A surface that mixes long, positively charged side chains with polar groups and exposed hydrophobic patches poses an awkward chemical problem: a binder must cover the oily parts without stranding the polar ones away from water. Here that surface belongs to an HTH hxlR-type domain-containing protein from Pseudomonadota, and the binder is an antibody Fv.

The target sequence is: MKEVGKSARGSSTGKPIMVLFDVLGERWSLRILWELSQTRLNFRGLQEKCGNISPTVLNKRLKQFRALNFIDHNSEGYGYTEFGKQLSCHLLALESWANQWAKNQAEGQND

The starting design is: VH: QITLKESGPTLVKPTQTLTLTCTVSGFSLTLALVHWIRQPPGKALEWLGVIYPAGQTSYNAAFMSRLTITKDNSKNQVVLTMNNMDPVDTATYYCARTKLLSLEFDYWGQGTLVTVSS VL: DIQMTQSPSSLSASVGDRVTITCKASQDIYLNLAWYQQKPGKAPKLLIYDATKRYTGVPDRFSGSGYGTDFTFTISSLQPEDIATYFCQQYYIQPYTFGQGTKLEIK

Folding the sequences together gives this model.
């Protein structure tokens, strides 16, 4: 896996998309958001799904997403807010695109 | 220089509506969250709610039926409206901020004491 | 709602003493805890966040420790200017909740 978030300049330039890239480019960020698109998870559940993520790193990622109002936290665990579901929809669309990309590669190799 | 200052009436009669204004300086309301917190005399602080940079709100369920938080980014103002005041709502009211990507309250206003009595 | 139980409610100590205040959460809040100082007539000031991290400009004598439900705030050597009320606050789940405060006085 290539290093992610090595050079994060988006927040210093002020462009919204670059702020989003800085947040999403942090290690574990996209994995956590993808896991939450499947179901609500509490802190321990996220640790288990993400393998060897440290509690400090997990807490930092969740804190950032909560401050941006992408996710909330209730008795069923962490999950997307109504606002954050818009982002979740884009992640699911990207997943769909990735599945089609994988099919095209498999068909090309069998030819 | 980051500052927050609460302003509004210090005496309110029961059943009246309280309106408090938090005027901020040194940061943009589009890059920070602003919270309202109160402290009844001799009691613990109580979190009332938050307004996010994009304008969404979240309220403490104990107060949400009578609580509204709004803001005007161009005026650097966040407004708390609380309906149907009761003597038990007597408290010092604070606004406080968190910067984007954080949840701790790094700057607080000085607070304003609001007394609710006939 | 998560109840934050702070102990003691008041404390009297001498200059140079080590002061310890505890805060217990009614459920696991992991690292989601801050400590504040409030002097009479003044705005609260953030001292410690994420249970253990000192906020910018906070002197080294202030420290925090803990994880989960049990948290400790320590002043390693009390100074006269440390007379204040200290309180903990959780930001794990809304509504965010506070300890009742510890009033610290100098003997």
């Amino acid at each position: 896996m290539k290093e992610v978030g090595k050079s994060a300049r988006g927040s210093s330039t002020g462009k919204p998309i670059m702020v989003l890239f800085d947040v999403l480019g942090e290690r574990w960020s996209l994995r956590i958001l993808w896991e939450l698109s499947q179901t609500r998870l509490n802190f321990r559940g996220l640790q288990e799904k993400c393998g060897n993520i440290s509690p400090t790193v997990l807490n930092k990622r969740l804190k950032q997403f909560r401050a941006l109002n992408f996710i909330d936290h209730n008795s069923e665990g962490y999950g997307y807010t109504e606002f954050g579901k818009q982002l979740s929809c884009h992640l699911l669309a990207l997943e769909s695109w990735a599945n089609q990309w994988a099919k095209n590669q498999a068909e090309g190799q069998n030819d | 220089q980051i500052t927050l200052k609460e302003s509004g009436p210090t005496l309110v009669k029961p059943t009246q509506t309280l309106t408090l204004t938090c005027t901020v300086s040194g940061f943009s309301l589009t890059l920070a969250l602003v919270h309202w917190i109160r402290q009844p005399p001799g009691k613990a602080l109580e979190w009332l709610g938050v307004i996010y940079p994009a304008g969404q709100t979240s309220y403490n369920a104990a107060f949400m039926s009578r609580l509204t938080i709004t803001k005007d980014n161009s005026k650097n103002q966040v407004v708390l409206t609380m309906n149907n005041m009761d003597p038990v709502d007597t408290a010092t009211y604070y606004c406080a901020r968190t910067k984007l990507l954080s949840l701790e309250f790094d700057y607080w206003g000085q607070g304003t004491l609001v007394t609710v009595s006939s | 709602d998560i109840q934050m139980t702070q102990s003691p409610s008041s404390l009297s100590a001498s200059v140079g003493d080590r002061v310890t205040i505890t805060c217990k959460a009614s459920q696991d809040i992991y690292l989601n805890l801050a400590w504040y100082q409030q002097k009479p007539g003044k705005a609260p000031k953030l001292l410690i966040y994420d249970a253990t991290k000192r906020y910018t400009g906070v002197p080294d004598r202030f420290s925090g420790s803990g994880y989960g439900t049990d948290f400790t705030f320590t002043i390693s050597s009390l100074q006269p200017e440390d007379i204040a009320t200290y309180f903990c606050q959780q930001y794990y789940i809304q509504p965010y909740t506070f300890g009742q405060g510890t009033k610290l006085e100098i003997k």

All structures and effects on binding here are computed, not measured. Binder residues are marked heavy or light, and numbering runs sequentially along each chain, with no antibody scheme. Each candidate is made from and compared with the working design, the best so far, which is initially the starting design.

The first candidate introduces light D50→V, and its predicted affinity is severely compromised. This CDR-L2 aspartate forms a salt bridge with target K63. Valine offers the lysine no countercharge, and the variant cannot be placed reliably on the target, which suggests that the charge pair matters. The aspartate stays.

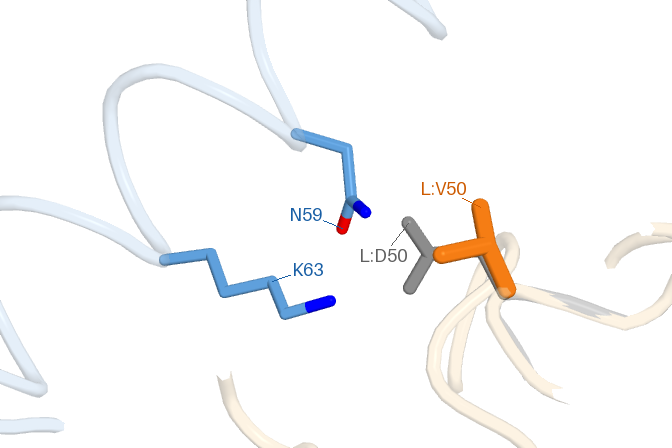
Light D50→V is laid onto the earlier design's pose near target N59 and K63, with the old side chain gray, the new one orange and target residues blue. Here and below, any dashes link polar atoms that lie close in one sampled model; some don't hold up in repeat predictions, and the text doesn't count them.

Under heavy Y52→R, computed affinity goes down sharply. The CDR-H2 tyrosine rests against target N69, whereas the arginine variant has no dependable binding geometry. A flexible cation is probably a poor substitute for a flat ring, particularly on a site that already carries positive charge. The edit is dropped.

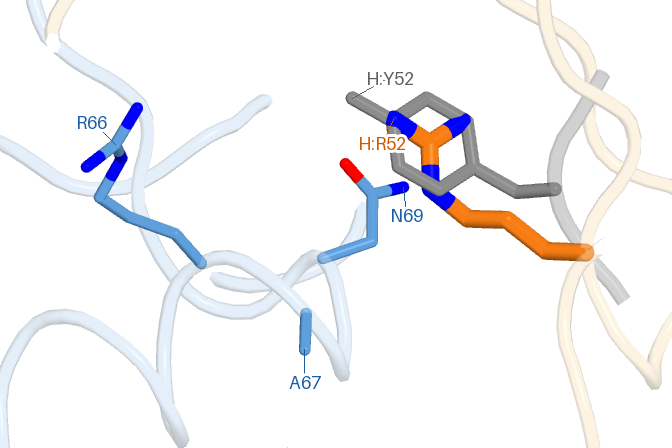
Heavy Y52→R is shown with target R66, A67 and N69.

The likely effect of light Y30→L together with light Y92→I is that binding gets stronger in the prediction. In CDR-L1, leucine keeps the tyrosine's contact with target F43. In CDR-L3, isoleucine retains the backbone hydrogen bonds to target R66 and H73 and still lies against H73, but gives up the side-chain hydrogen bond to H73 and the contact with target Y78. Smaller side chains may fit more easily, though neither edit can be credited alone. Both enter the working design.

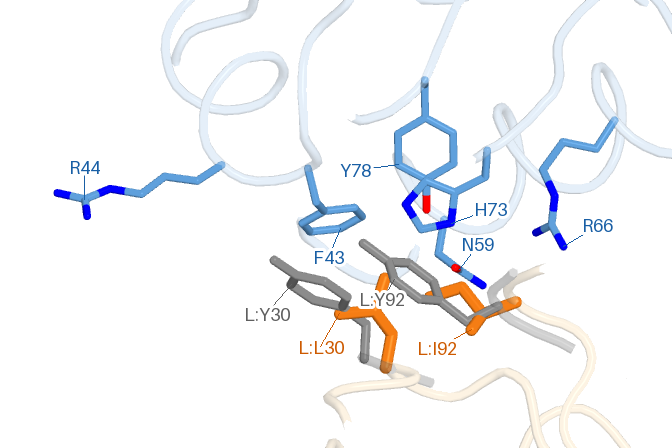
Light Y30→L and light Y92→I are shown with target residues including F43, R66, H73 and Y78.

Heavy L33→F with light K53→M seems highly unfavorable to modelled binding. The CDR-H1 leucine touches target A67, while the CDR-L2 lysine has no consistent partner. With both changed, the complex is uncertain. A phenyl ring may crowd the alanine, but the lysine edit could also contribute, and neither is kept.

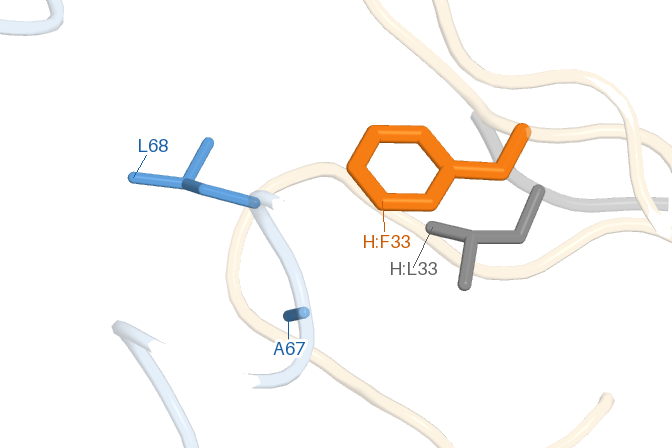
Heavy L33→F appears beside target A67 and L68.

Introduced into CDR-L1, light N32→M gives a predicted affinity that is badly compromised. In the starting complex, this asparagine hydrogen-bonds to target N59. Methionine is longer and lacks the amide, and no convincing arrangement emerges with it. The position may need a compact polar group, and the asparagine remains.

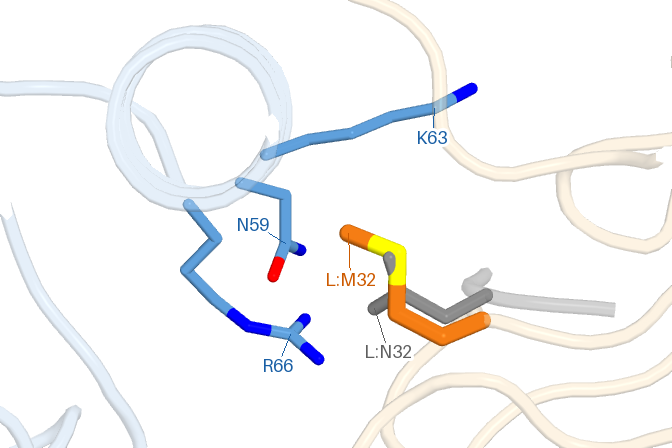
Light N32→M is drawn with target N59, K63 and R66.

Under heavy L33→F and heavy L101→F, expected affinity falls steeply. Heavy L33 meets target A67, and heavy L101 in CDR-H3 nestles among target V23, Q64 and L68. The phenylalanines preserve hydrophobicity yet leave the binder's placement unresolved, so shape is a plausible problem at either position or both. The pair is set aside.

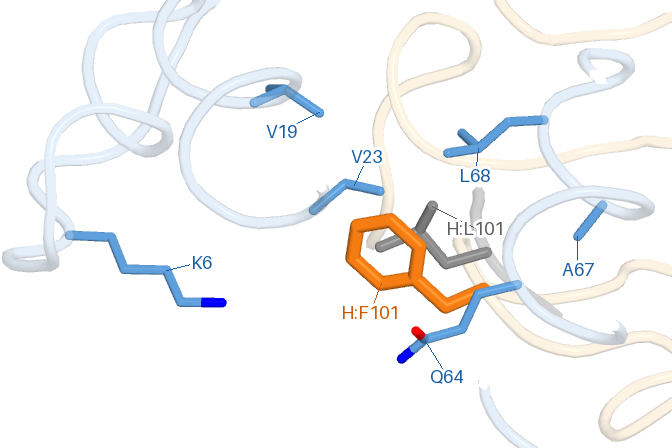
Heavy L101→F is shown among target residues including V23, Q64, A67 and L68.

The predicted effect of light I92→W is that binding gets much weaker. Isoleucine sits against target H73 while its backbone bonds to target R66 and H73. With tryptophan, no contacts can be assigned with confidence. Its large ring may keep the loop's backbone from reaching those partners. The working design is unchanged.

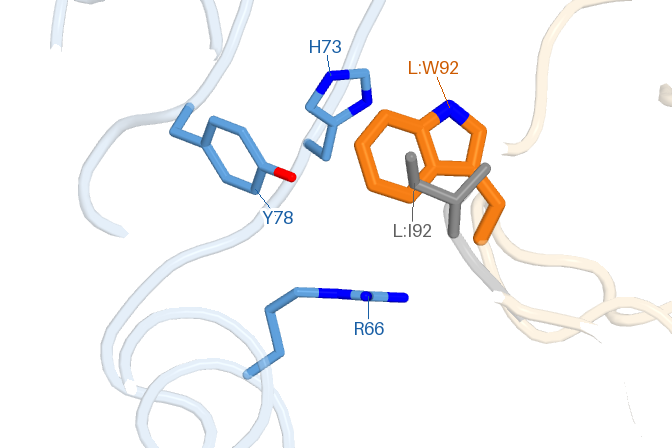
Light I92→W appears with target R66, H73 and Y78.

It seems that heavy L101→I, when placed in the working design, is very unfavorable to computed binding. Leucine's fit against target V23, Q64 and L68 gives way to an ill-defined complex. The two residues are isomers, so the likely difficulty is branching closer to the backbone, which alters both reach and loop preferences. Leucine is retained.

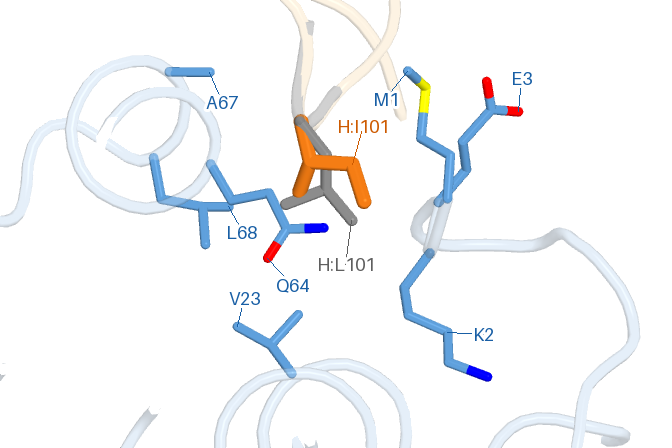
Heavy L101→I is drawn with target residues including V23, Q64 and L68.

Introduced into the binder, light I92→D gives an improved predicted affinity. The backbone hydrogen bonds to target R66 and H73 persist, and the side chain trades nonpolar contact with H73 for a hydrogen bond. A short carboxylate plausibly suits the histidine and the nearby positive arginine. This edit is carried forward.

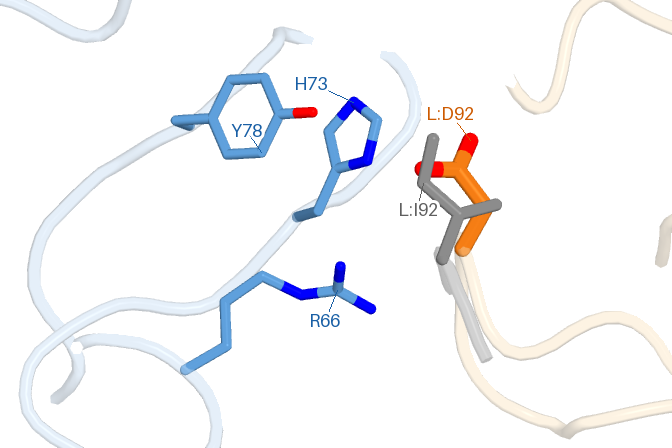
Light I92→D is shown beside target R66, H73 and Y78.

Under heavy L103→Y and light N32→Y, modelled affinity drops a long way. The CDR-H3 leucine lies across target K63, R66 and A67, while the light asparagine now only grazes target N59 and R66. The variant has no trustworthy placement. There may be too little room for one or both rings, and neither edit is adopted.

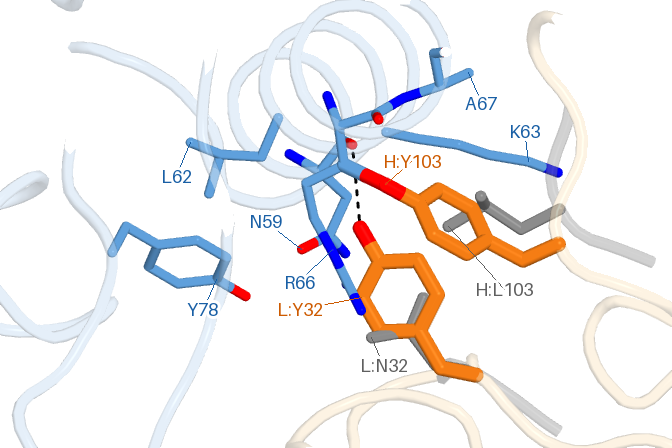
Heavy L103→Y and light N32→Y appear with target residues including N59, K63, R66 and A67.

The expected effect of heavy Y52→T is far weaker binding. Tyrosine leans on target N69, but with threonine the interface cannot be described reliably. Since both a long charged replacement and a short polar one fare badly, the broad ring itself is probably what counts. Tyrosine stays.

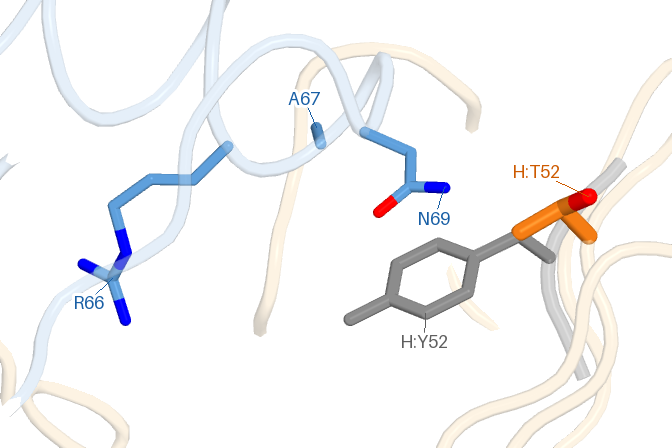
Heavy Y52→T is drawn near target R66, A67 and N69.

Heavy S102→Q with heavy L103→K appears strongly unfavorable to predicted binding. In CDR-H3, the serine just brushes target K63 and A67, and the leucine covers target K63, R66 and A67. How the edited binder would sit is unclear. Lysine could be repelled by those basic residues, although the larger glutamine may share the blame. Both edits are discarded.

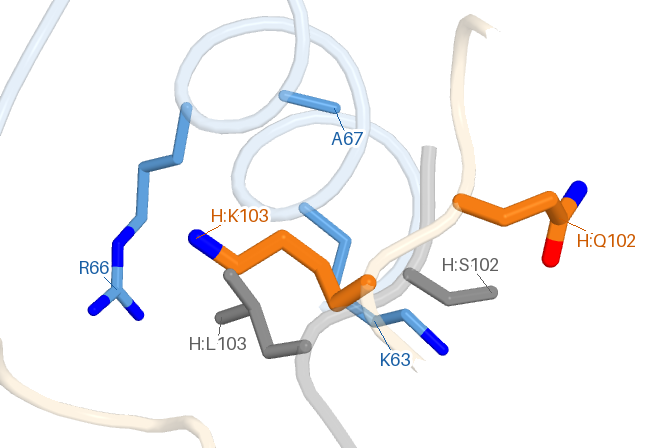
Heavy S102→Q and heavy L103→K are shown with target K63, R66 and A67.

Introduced together, heavy Q56→P and heavy S102→G give a computed affinity that is compromised. Proline keeps the CDR-H2 contact with target F83. Glycine, like serine, skims target K63 and A67, and it adds a faint touch on target M1. These contacts do not explain the loss, though either residue could alter loop flexibility. Neither is kept.

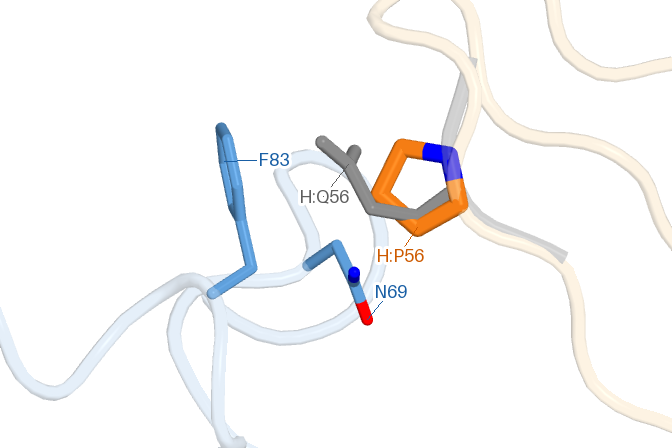
Heavy Q56→P appears beside target N69 and F83.

Under light L31→D, predicted affinity goes up. The CDR-L1 leucine simply rests on target N59, whereas aspartate hydrogen-bonds to it and forms a salt bridge with target K63. Meanwhile, heavy E104 loses its own salt bridge to that lysine. The exchange is apparently worthwhile, perhaps because aspartate satisfies both an amide and a charge. It joins the working design.

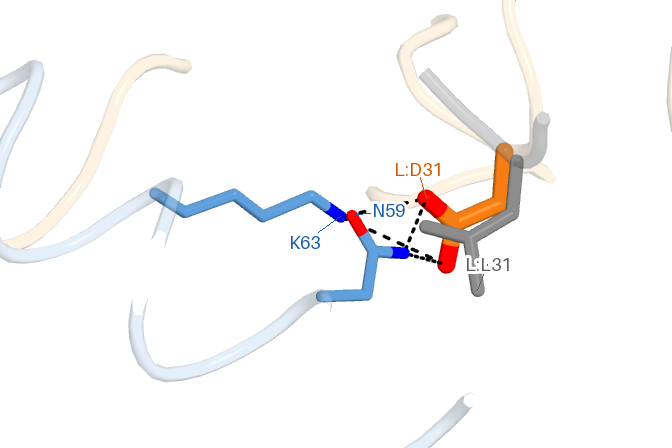
Light L31→D is shown with target N59 and K63.

The computed effect of light D92→H is that binding gets much weaker. The backbone bonds to target R66 and H73 survive, but the side chain now lies against H73 without hydrogen-bonding to it. Losing that bond and the negative charge while adding a ring probably accounts for the decline. Aspartate remains.

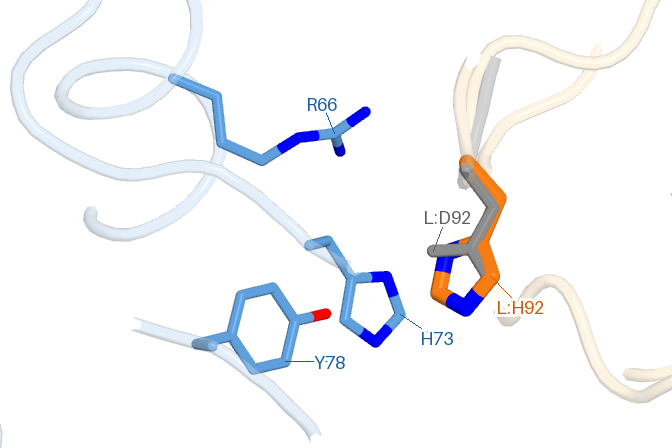
Light D92→H is drawn with target R66, H73 and Y78.

It seems that light D31→I is unfavorable to modelled binding. Isoleucine touches target N59 but has neither the hydrogen bond to it nor the salt bridge to target K63. Heavy E104 regains its bridge to the lysine, which apparently does not make up the difference. The working design keeps its aspartate.

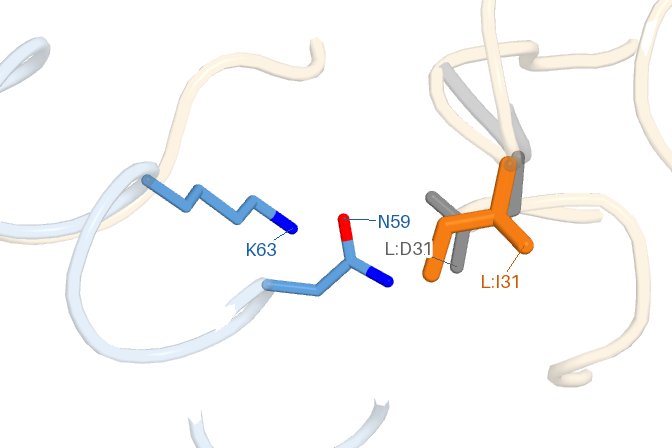
Light D31→I appears near target N59 and K63.

Introduced into CDR-H2, heavy Q56→L gives a lower predicted affinity. Glutamine and leucine both lie against target F83, so the contacts offer no explanation. An aromatic neighbor evidently does not guarantee a gain from a more hydrophobic side chain, and glutamine stays.

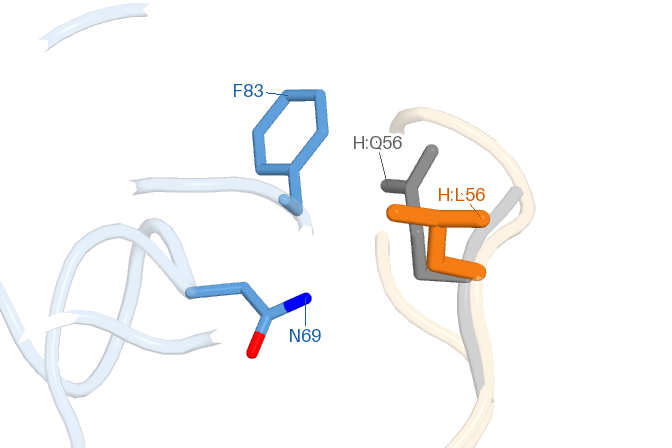
Heavy Q56→L is shown beside target N69 and F83.

The best design overall carries light Y30→L, light L31→D and light Y92→D, with the heavy chain unchanged. Its interface is modelled with confidence, and its predicted binding is far better than that of the starting design.

Its sequence is: VH: QITLKESGPTLVKPTQTLTLTCTVSGFSLTLALVHWIRQPPGKALEWLGVIYPAGQTSYNAAFMSRLTITKDNSKNQVVLTMNNMDPVDTATYYCARTKLLSLEFDYWGQGTLVTVSS VL: DIQMTQSPSSLSASVGDRVTITCKASQDILDNLAWYQQKPGKAPKLLIYDATKRYTGVPDRFSGSGYGTDFTFTISSLQPEDIATYFCQQYDIQPYTFGQGTKLEIK

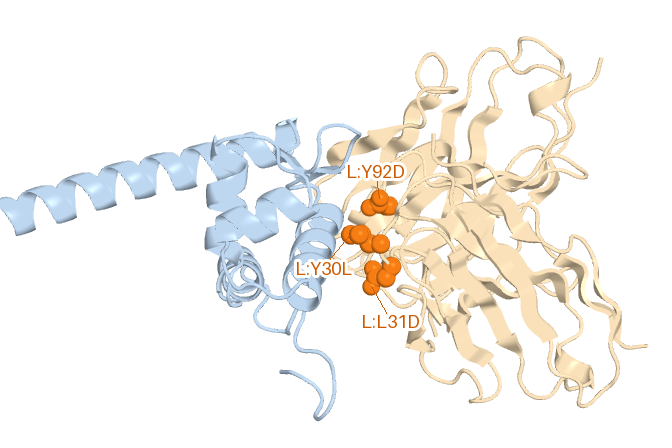
The whole final complex is shown with the target pale blue, the binder pale orange and the side chains that differ from the start as orange spheres.

Against this target, the predictions favor short acidic side chains on the light chain: light D31 and D50 around target K63, with light D31 also bonding to target N59, and light D92 at target H73. Backbone hydrogen bonds from light Y91 and D92 hold target R66. Aliphatic side chains complete this half of the interface, with light L30 on target F43 and light I93 on target H73 and N74.

On the heavy chain, they favor closely fitted nonpolar surfaces: heavy L33, L100, L101 and L103 along the target helix from K63 to L68, and the ring of heavy Y52 over target A67 and N69. Heavy A54 and Q56 meet target F83, with glutamine preferred to leucine at the latter position.

The changes to avoid, on these predictions, are removing the light-chain aspartates, placing tryptophan or histidine at light 92, enlarging light N32, replacing the heavy Y52 ring and shifting the branch of heavy L101. Aromatic residues at heavy 33, 101 or 103 and lysine at heavy 103 also look unpromising, although that evidence comes only from paired edits.